Client: How does a binder grip a helical surface where leucines, isoleucines and a tryptophan lie among polar and charged side chains? The target is an HTH iclR-type domain-containing protein from Catenovulum.

Target sequence: MASNQIIRTLSAIELLAEHICHGISQAELARALGVQSTEAGRILANLMQAEWAEKTPHNNRLYRLTPRVGGLSHKVEHSLRVAREQLRQDASTYAGF

Starting minibinder: QSSIIKAAEKTLDDALNDLKNAVKDAKKNGGGGGGDGDDDDDVISILKYLAKNPEALAKLLAAYVALKKAEEES

This is the structural model for those sequences.
């Protein structure tokens, strides 16, 4: 299953979105994800190659979402907030899941 | 409960499998670089597809959030 790698990548994207202004370091990302620093570096390298993340212009040890994806991250953050609220409402209205 | 987490995991796995299939179809058109070291290439291909398809991204993240909430309650 590829779920664990993608789940870690999604968690990394969430953390990057929370630190969009000043960025987050590889070590901070590793600690927050509960993974080895080499795995966090691999996740960041994948995000950079996909043009989702970049090093900040002021500190090359910090990473942030790229401006193009940063605009998407606002839509994603809003959609996540709406989805969390809808899930809470659906749990009270619909049986399931 | 464990059945809620199991259902959330299945929903996320199904969404990921559908996403992988959509990415595979897109690779045929874009000339995919199938080959060695596939795990990283698969992740990169998925990320590029999601950047072009924000509705797919929103659905995937909603399933992810549902799983995280289910795990918090266990």
């Amino acid at each position: 299953m590829a779920s664990n790698q993608i789940i870690r990548t999604l968690s990394a994207i969430e953390l990057l979105a929370e630190h969009i202004c000043h960025g987050i370091s590889q070590a901070e990302l590793a600690r927050a994800l509960g993974v080895q620093s080499t795995e966090a570096g691999r996740i960041l390298a994948n995000l950079m190659q996909a043009e989702w993340a970049e090093k900040t212009p002021h500190n090359n040890r910090l990473y942030r979402l790229t401006p193009r994806v940063g605009g998407l991250s606002h839509k994603v953050e809003h959609s996540l907030r709406v989805a969390r609220e809808q899930l809470r409402q659906d749990a009270s209205t619909y049986a399931g899941f | 409960q464990s059945s809620i987490i199991k259902a959330a995991e299945k929903t996320l796995d199904d969404a990921l499998n559908d996403l992988k299939n959509a990415v595979k179809d897109a690779k045929k058109n874009g000339g995919g670089g199938g080959g060695d070291g596939d795990d990283d290439d698969d992740v990169i291909s998925i990320l590029k597809y999601l950047a072009k398809n924000p509705e797919a991204l929103a659905k995937l993240l909603a399933a992810y959030v549902a799983l995280k909430k289910a795990e918090e309650e266990s």

Consultant: It has to cover the greasy groups without stranding polar ones away from water. Every structure and outcome here is a computed prediction, with no assay behind it. At the start, binder helix 1 lies against target S3, I6 and I7, helix 2 against a stretch including target A50 and W52, and helix 3 against target L10, V76 and their neighbours.

Client: Each round alters the best binder so far, the current lead. What does L16→H/L57→W do?

Consultant: It is predicted to be beneficial and becomes the current lead. W57 keeps the leucine's contacts with target W52 and V76 and adds L10 and I13, so its broad ring plausibly fills a hydrophobic patch. H16 retains target I6 but leaves S3, while binder V43 and I46 slip off I6. Neither substitution is tested alone.

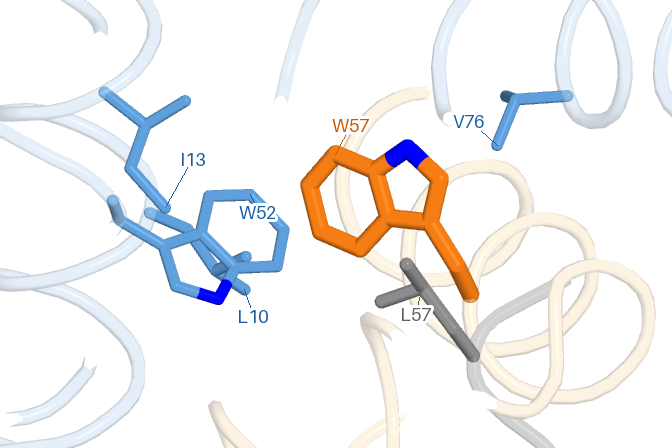
L57→W among target L10, I13, W52 and V76, with the old side chain gray, the new one orange and target residues blue. Throughout, dashed lines are the polar contacts of just the one model drawn; some don't hold up in repeat predictions, and the text doesn't count them.

Client: What about I44→S/E55→Q?

Consultant: The pair is predicted to be neutral, so the lead stays. Serine keeps target Q49 but gives up N46 and A50, and position 55 has no steady partner either way. Binder D40 loses its hydrogen bonds to the target, while binder V43 picks up target T9 and N46, perhaps compensating.

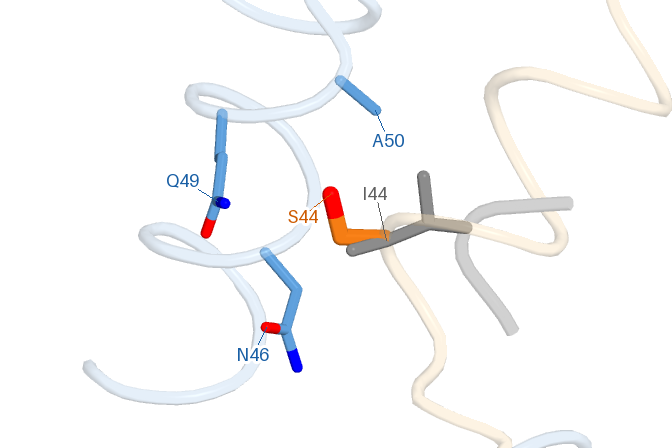
I44→S beside target N46, Q49 and A50.

Client: And D13→S/L47→I/E55→T/A63→Y?

Consultant: It underperforms badly in silico, with no reliable binding pose. Binder L47 normally nestles among target T9, L47, A50 and W52, and branching near the backbone may spoil that fit. Binder D13's hydrogen bonds to the backbone of target M1 and A2 are also at stake. Positions 55 and 63 have no lasting contacts to lose.

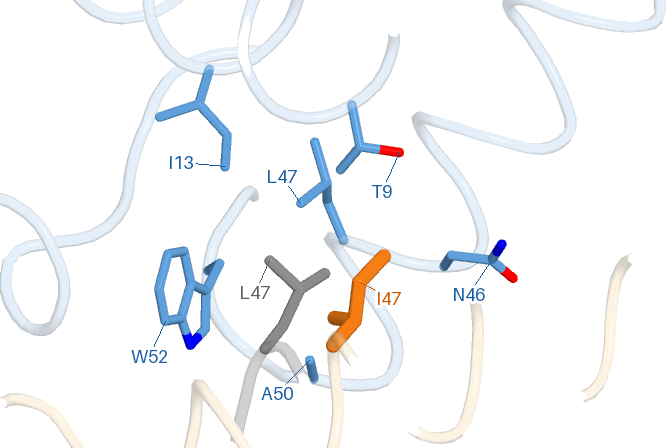
L47→I with target T9, I13, N46, L47, A50 and W52.

Client: How does E9→D/K48→P/L61→V/K69→H fare?

Consultant: Predicted affinity is much lower, and the binder's placement becomes uncertain. In the lead, K48 rests on target A50 and L61 on target L80, while E9 and K69 contribute little contact. Proline lacks the backbone NH that a helix needs, making it my suspect, though the blame could be shared.

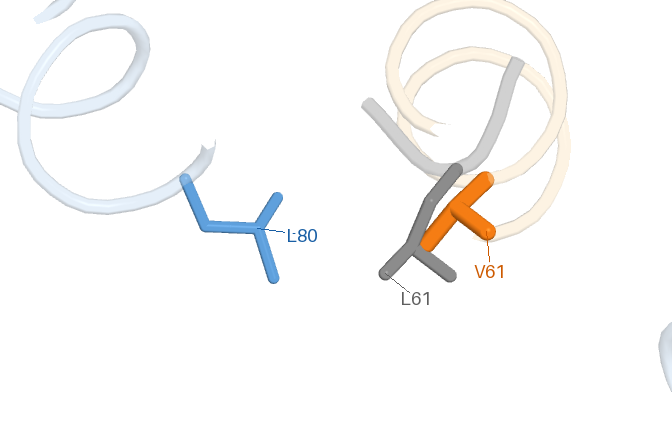
L61→V near target L80, with the variant laid onto the earlier design's pose.

Client: What happens with V43→Y alone?

Consultant: It is predicted to be strongly deleterious. Valine sits against target Q5, whereas tyrosine yields no trustworthy complex. I infer that the space there cannot take a large aromatic ring.

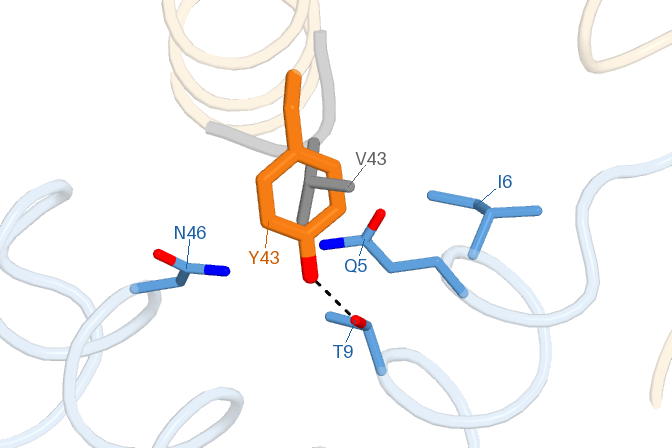
V43→Y near target Q5, I6, T9 and N46.

Client: And L12→Q/L50→E?

Consultant: That comes out far behind in the prediction, without a dependable pose. Binder L12 covers target A2 and I7, and binder L50 leans on target W52. Polar replacements are probably costly to bury there, and might also weaken the binder's own core.

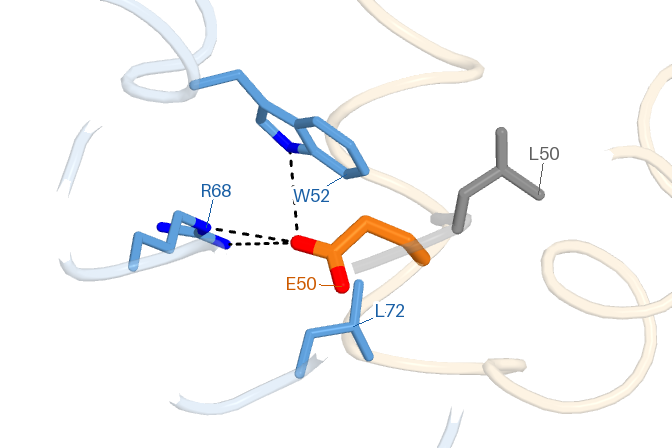
L50→E near target W52, R68 and L72.

Client: What of V43→I/P54→A/W57→F/L67→D?

Consultant: The set is predicted to be very harmful, and no convincing complex forms. Phenylalanine may cover less of the patch under W57, and aspartate puts charge where L67 grazes target I7. The lead's V43 meets target Q5 and its P54 brushes target L72, K75 and V76, but the effects cannot be separated.

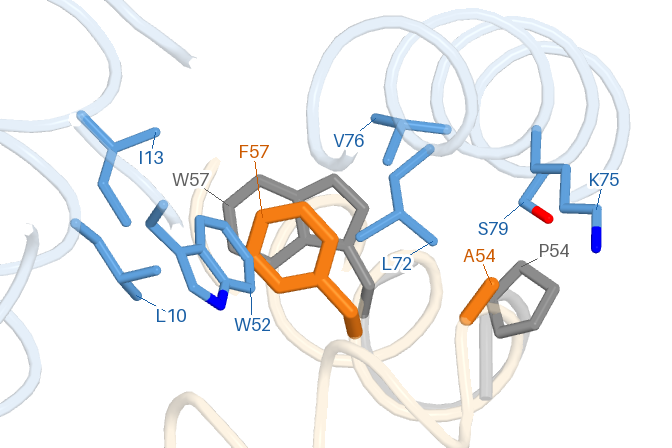
W57→F and P54→A near target L10, I13, W52, L72 and V76.

Client: Does I46→L/K48→P/E55→L/A66→S change the picture?

Consultant: It falls far behind in the prediction and finds no settled pose. Binder I46 only skims target I6, and positions 55 and 66 make no steady contact. Proline again replaces the lysine over target A50, which strengthens the suspicion of a disrupted helix without proving it.

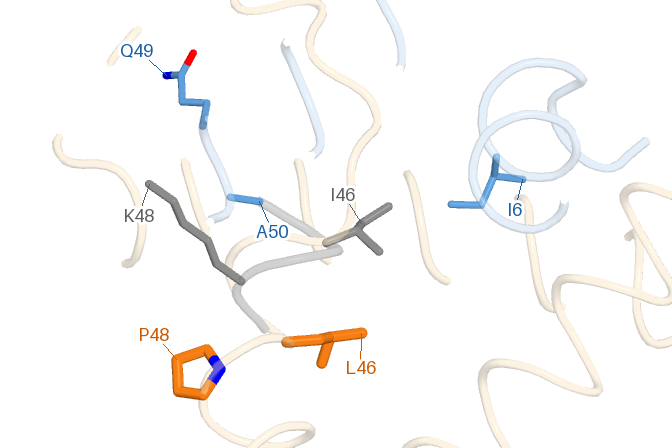
K48→P and I46→L near target I6, Q49 and A50, with the variant superposed on the earlier design's pose.

Client: How about H16→S/I44→S?

Consultant: Predicted affinity is lower. S16 hardly reaches target S3 and I6, where histidine rests on I6, and S44 again keeps only target Q49. Since I44→S appeared in a neutral pair, the shortened side chain at 16 is the likelier cause.

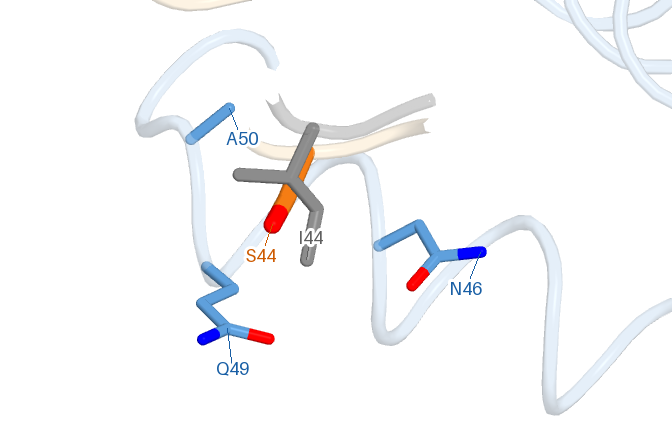
I44→S alongside target N46, Q49 and A50.

Client: And D13→P/L50→I/A58→S/Y64→V?

Consultant: This underperforms severely in silico, leaving the pose unresolved. Valine cannot reproduce Y64's hydrogen bonds to target S11 and E14, and offers less surface to target L10. Proline removes D13's hydrogen-bonding group and may bend helix 1. L50's contact with target W52 and A58's faint ones with target S79 and L80 could suffer too.

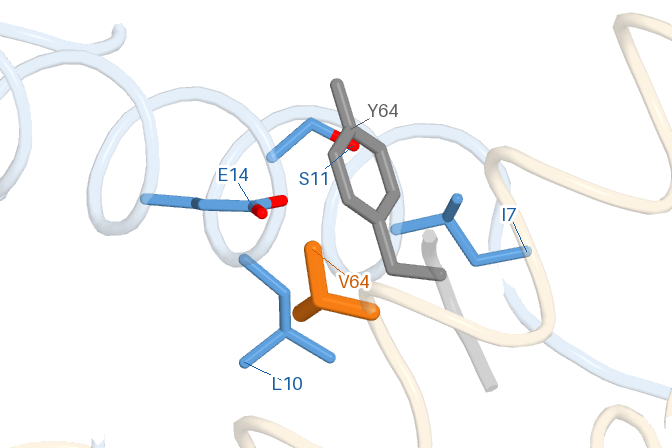
Y64→V near target I7, L10, S11 and E14.

Client: What does V43→I/L60→I give?

Consultant: It outperforms the current lead in silico and replaces it. I43 extends from target Q5 to I6, T9 and N46, suggesting room for modest aliphatic growth. I60 loosens its hold on target L10, while binder W57 gains target L72. The contacts point toward position 43, though the substitutions arrive together.

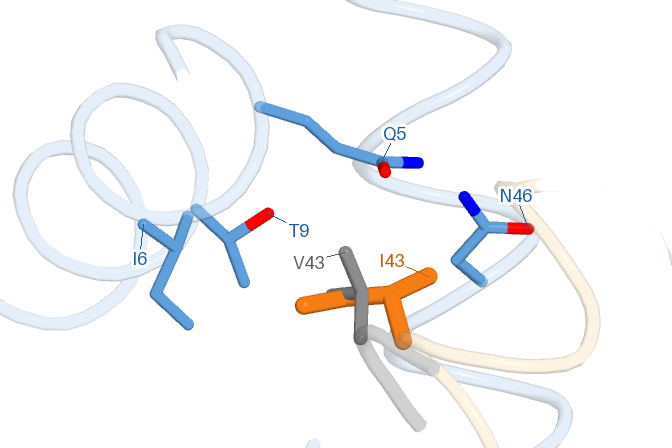
V43→I among target Q5, I6, T9 and N46.

Client: And L12→F by itself?

Consultant: It is predicted to be helpful and is carried forward. Leucine touches target A2 and I7, whereas phenylalanine spreads across S3, I6, I7 and L10, apparently suiting this largely nonpolar helix face. Binder D13 and H16 also gain hydrogen bonds to target S3, although binder L50 eases off target W52.

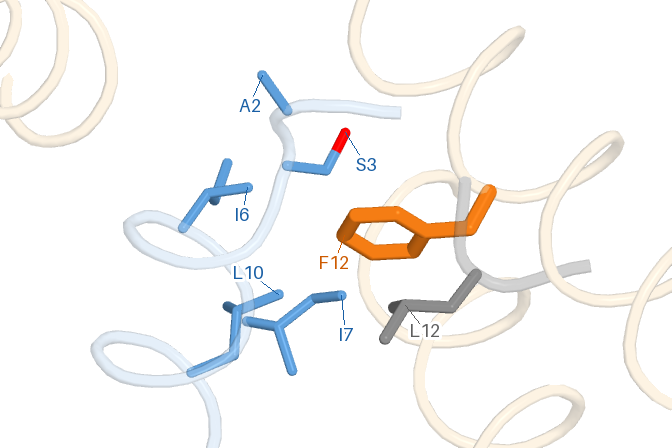
L12→F with target A2, S3, I6, I7 and L10.

Client: What about the same exchange at 50, L50→F?

Consultant: Predicted affinity drops sharply. The ring does settle on target W52, which the leucine now only grazes, but binder A51 loses W52 and binder I43 loses target N46. The bulk may shift helix 2, though these contacts do not explain so large a drop.

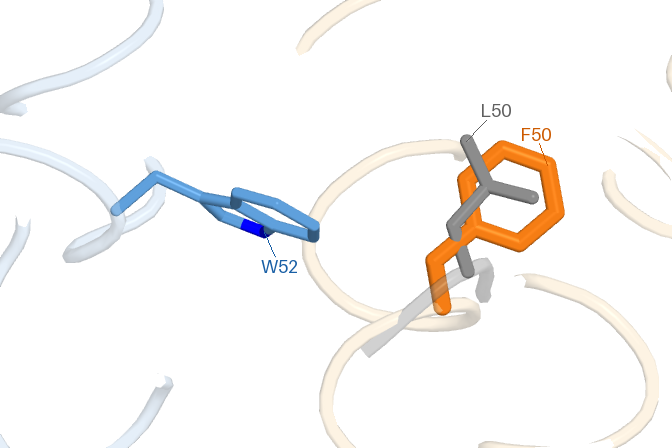
L50→F beside target W52.

Client: How does I43→F/K48→Y do?

Consultant: It is predicted to be highly deleterious, with no credible docked arrangement. I43's fit against target Q5, I6, T9 and N46 is at stake, along with K48's on target A50. The result echoes V43→Y and suggests crowding at 43, but Y48 may contribute.

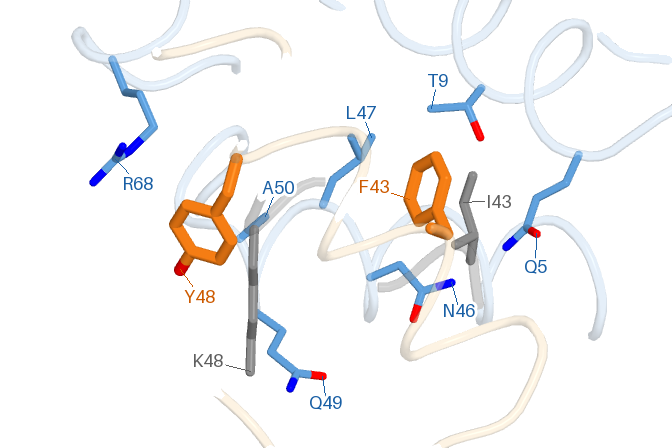
I43→F and K48→Y near target Q5, T9, N46, Q49 and A50.

Client: And F12→S/H16→F?

Consultant: The pair comes out far behind in the prediction. S12 makes no lasting contact. F16 covers target I6, I7 and L10, much as F12 does in the lead, but binder positions 13 and 16 both lose their hydrogen bonds to target S3. A ring at 16 seems unable to stand in for one at 12.

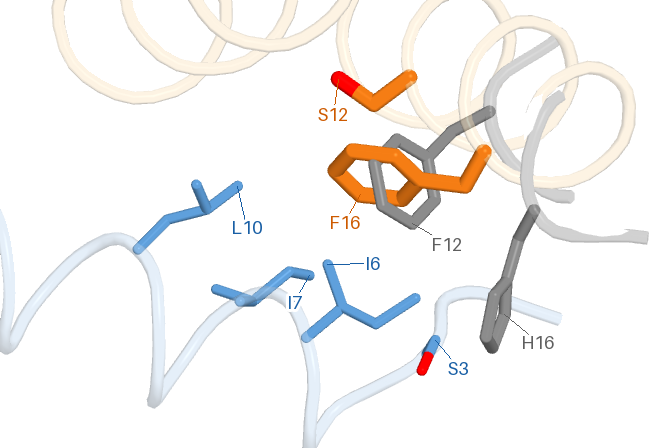
H16→F and F12→S near target S3, I6, I7 and L10.

Client: What does I44→V/K48→I/E55→F/V65→R do?

Consultant: It comes out ahead in the prediction and becomes the current lead. R65 trades valine's contact with target L80 for a salt bridge to target E14, which binder Y64 now also lies against. V44 keeps target N46, Q49 and A50, I48 keeps A50, and F55 has no steady partner. Binder H16 loses target S3. The charge pairing is a plausible source of the gain, but nothing isolates it.

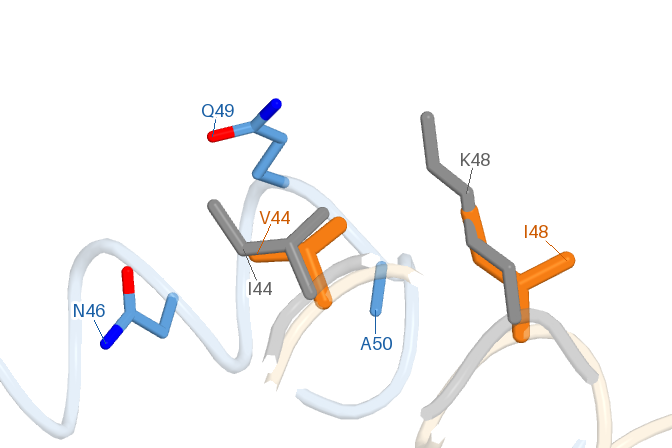
I44→V and K48→I beside target N46, Q49 and A50.

Client: Which design is best overall?

Consultant: That one, carrying L12→F/L16→H/V43→I/I44→V/K48→I/E55→F/L57→W/L60→I/V65→R. It far outperforms the start in silico, with a confidently modelled interface.

Final sequence: QSSIIKAAEKTFDDAHNDLKNAVKDAKKNGGGGGGDGDDDDDIVSILIYLAKNPFAWAKILAAYRALKKAEEES

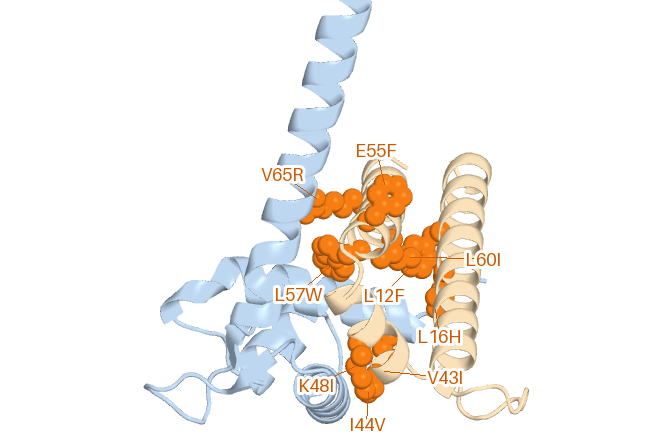
The whole final complex, with the target pale blue, the binder pale orange and side chains that differ from the start as orange spheres.

Client: So what does this target want from a binder?

Consultant: The predictions favor aromatic cover on its nonpolar surface: binder F12 over target I6, I7 and L10, and binder W57 over target L10, I13, W52 and L72, with binder H16 also reaching target I6. Along helix 2 they favor aliphatic side chains, namely I43 against target Q5, I6, T9 and N46, L47 beside target W52, and V44 and I48 over target A50. At the polar edge, the preferred design pairs binder Y64 with target S11 and binder R65 with target E14.

They disfavor aromatic rings at binder positions 43 and 50. Less certainly, since these substitutions come in groups, they argue against polar residues at 12 and 50, serine at 16, and proline at 13 or 48.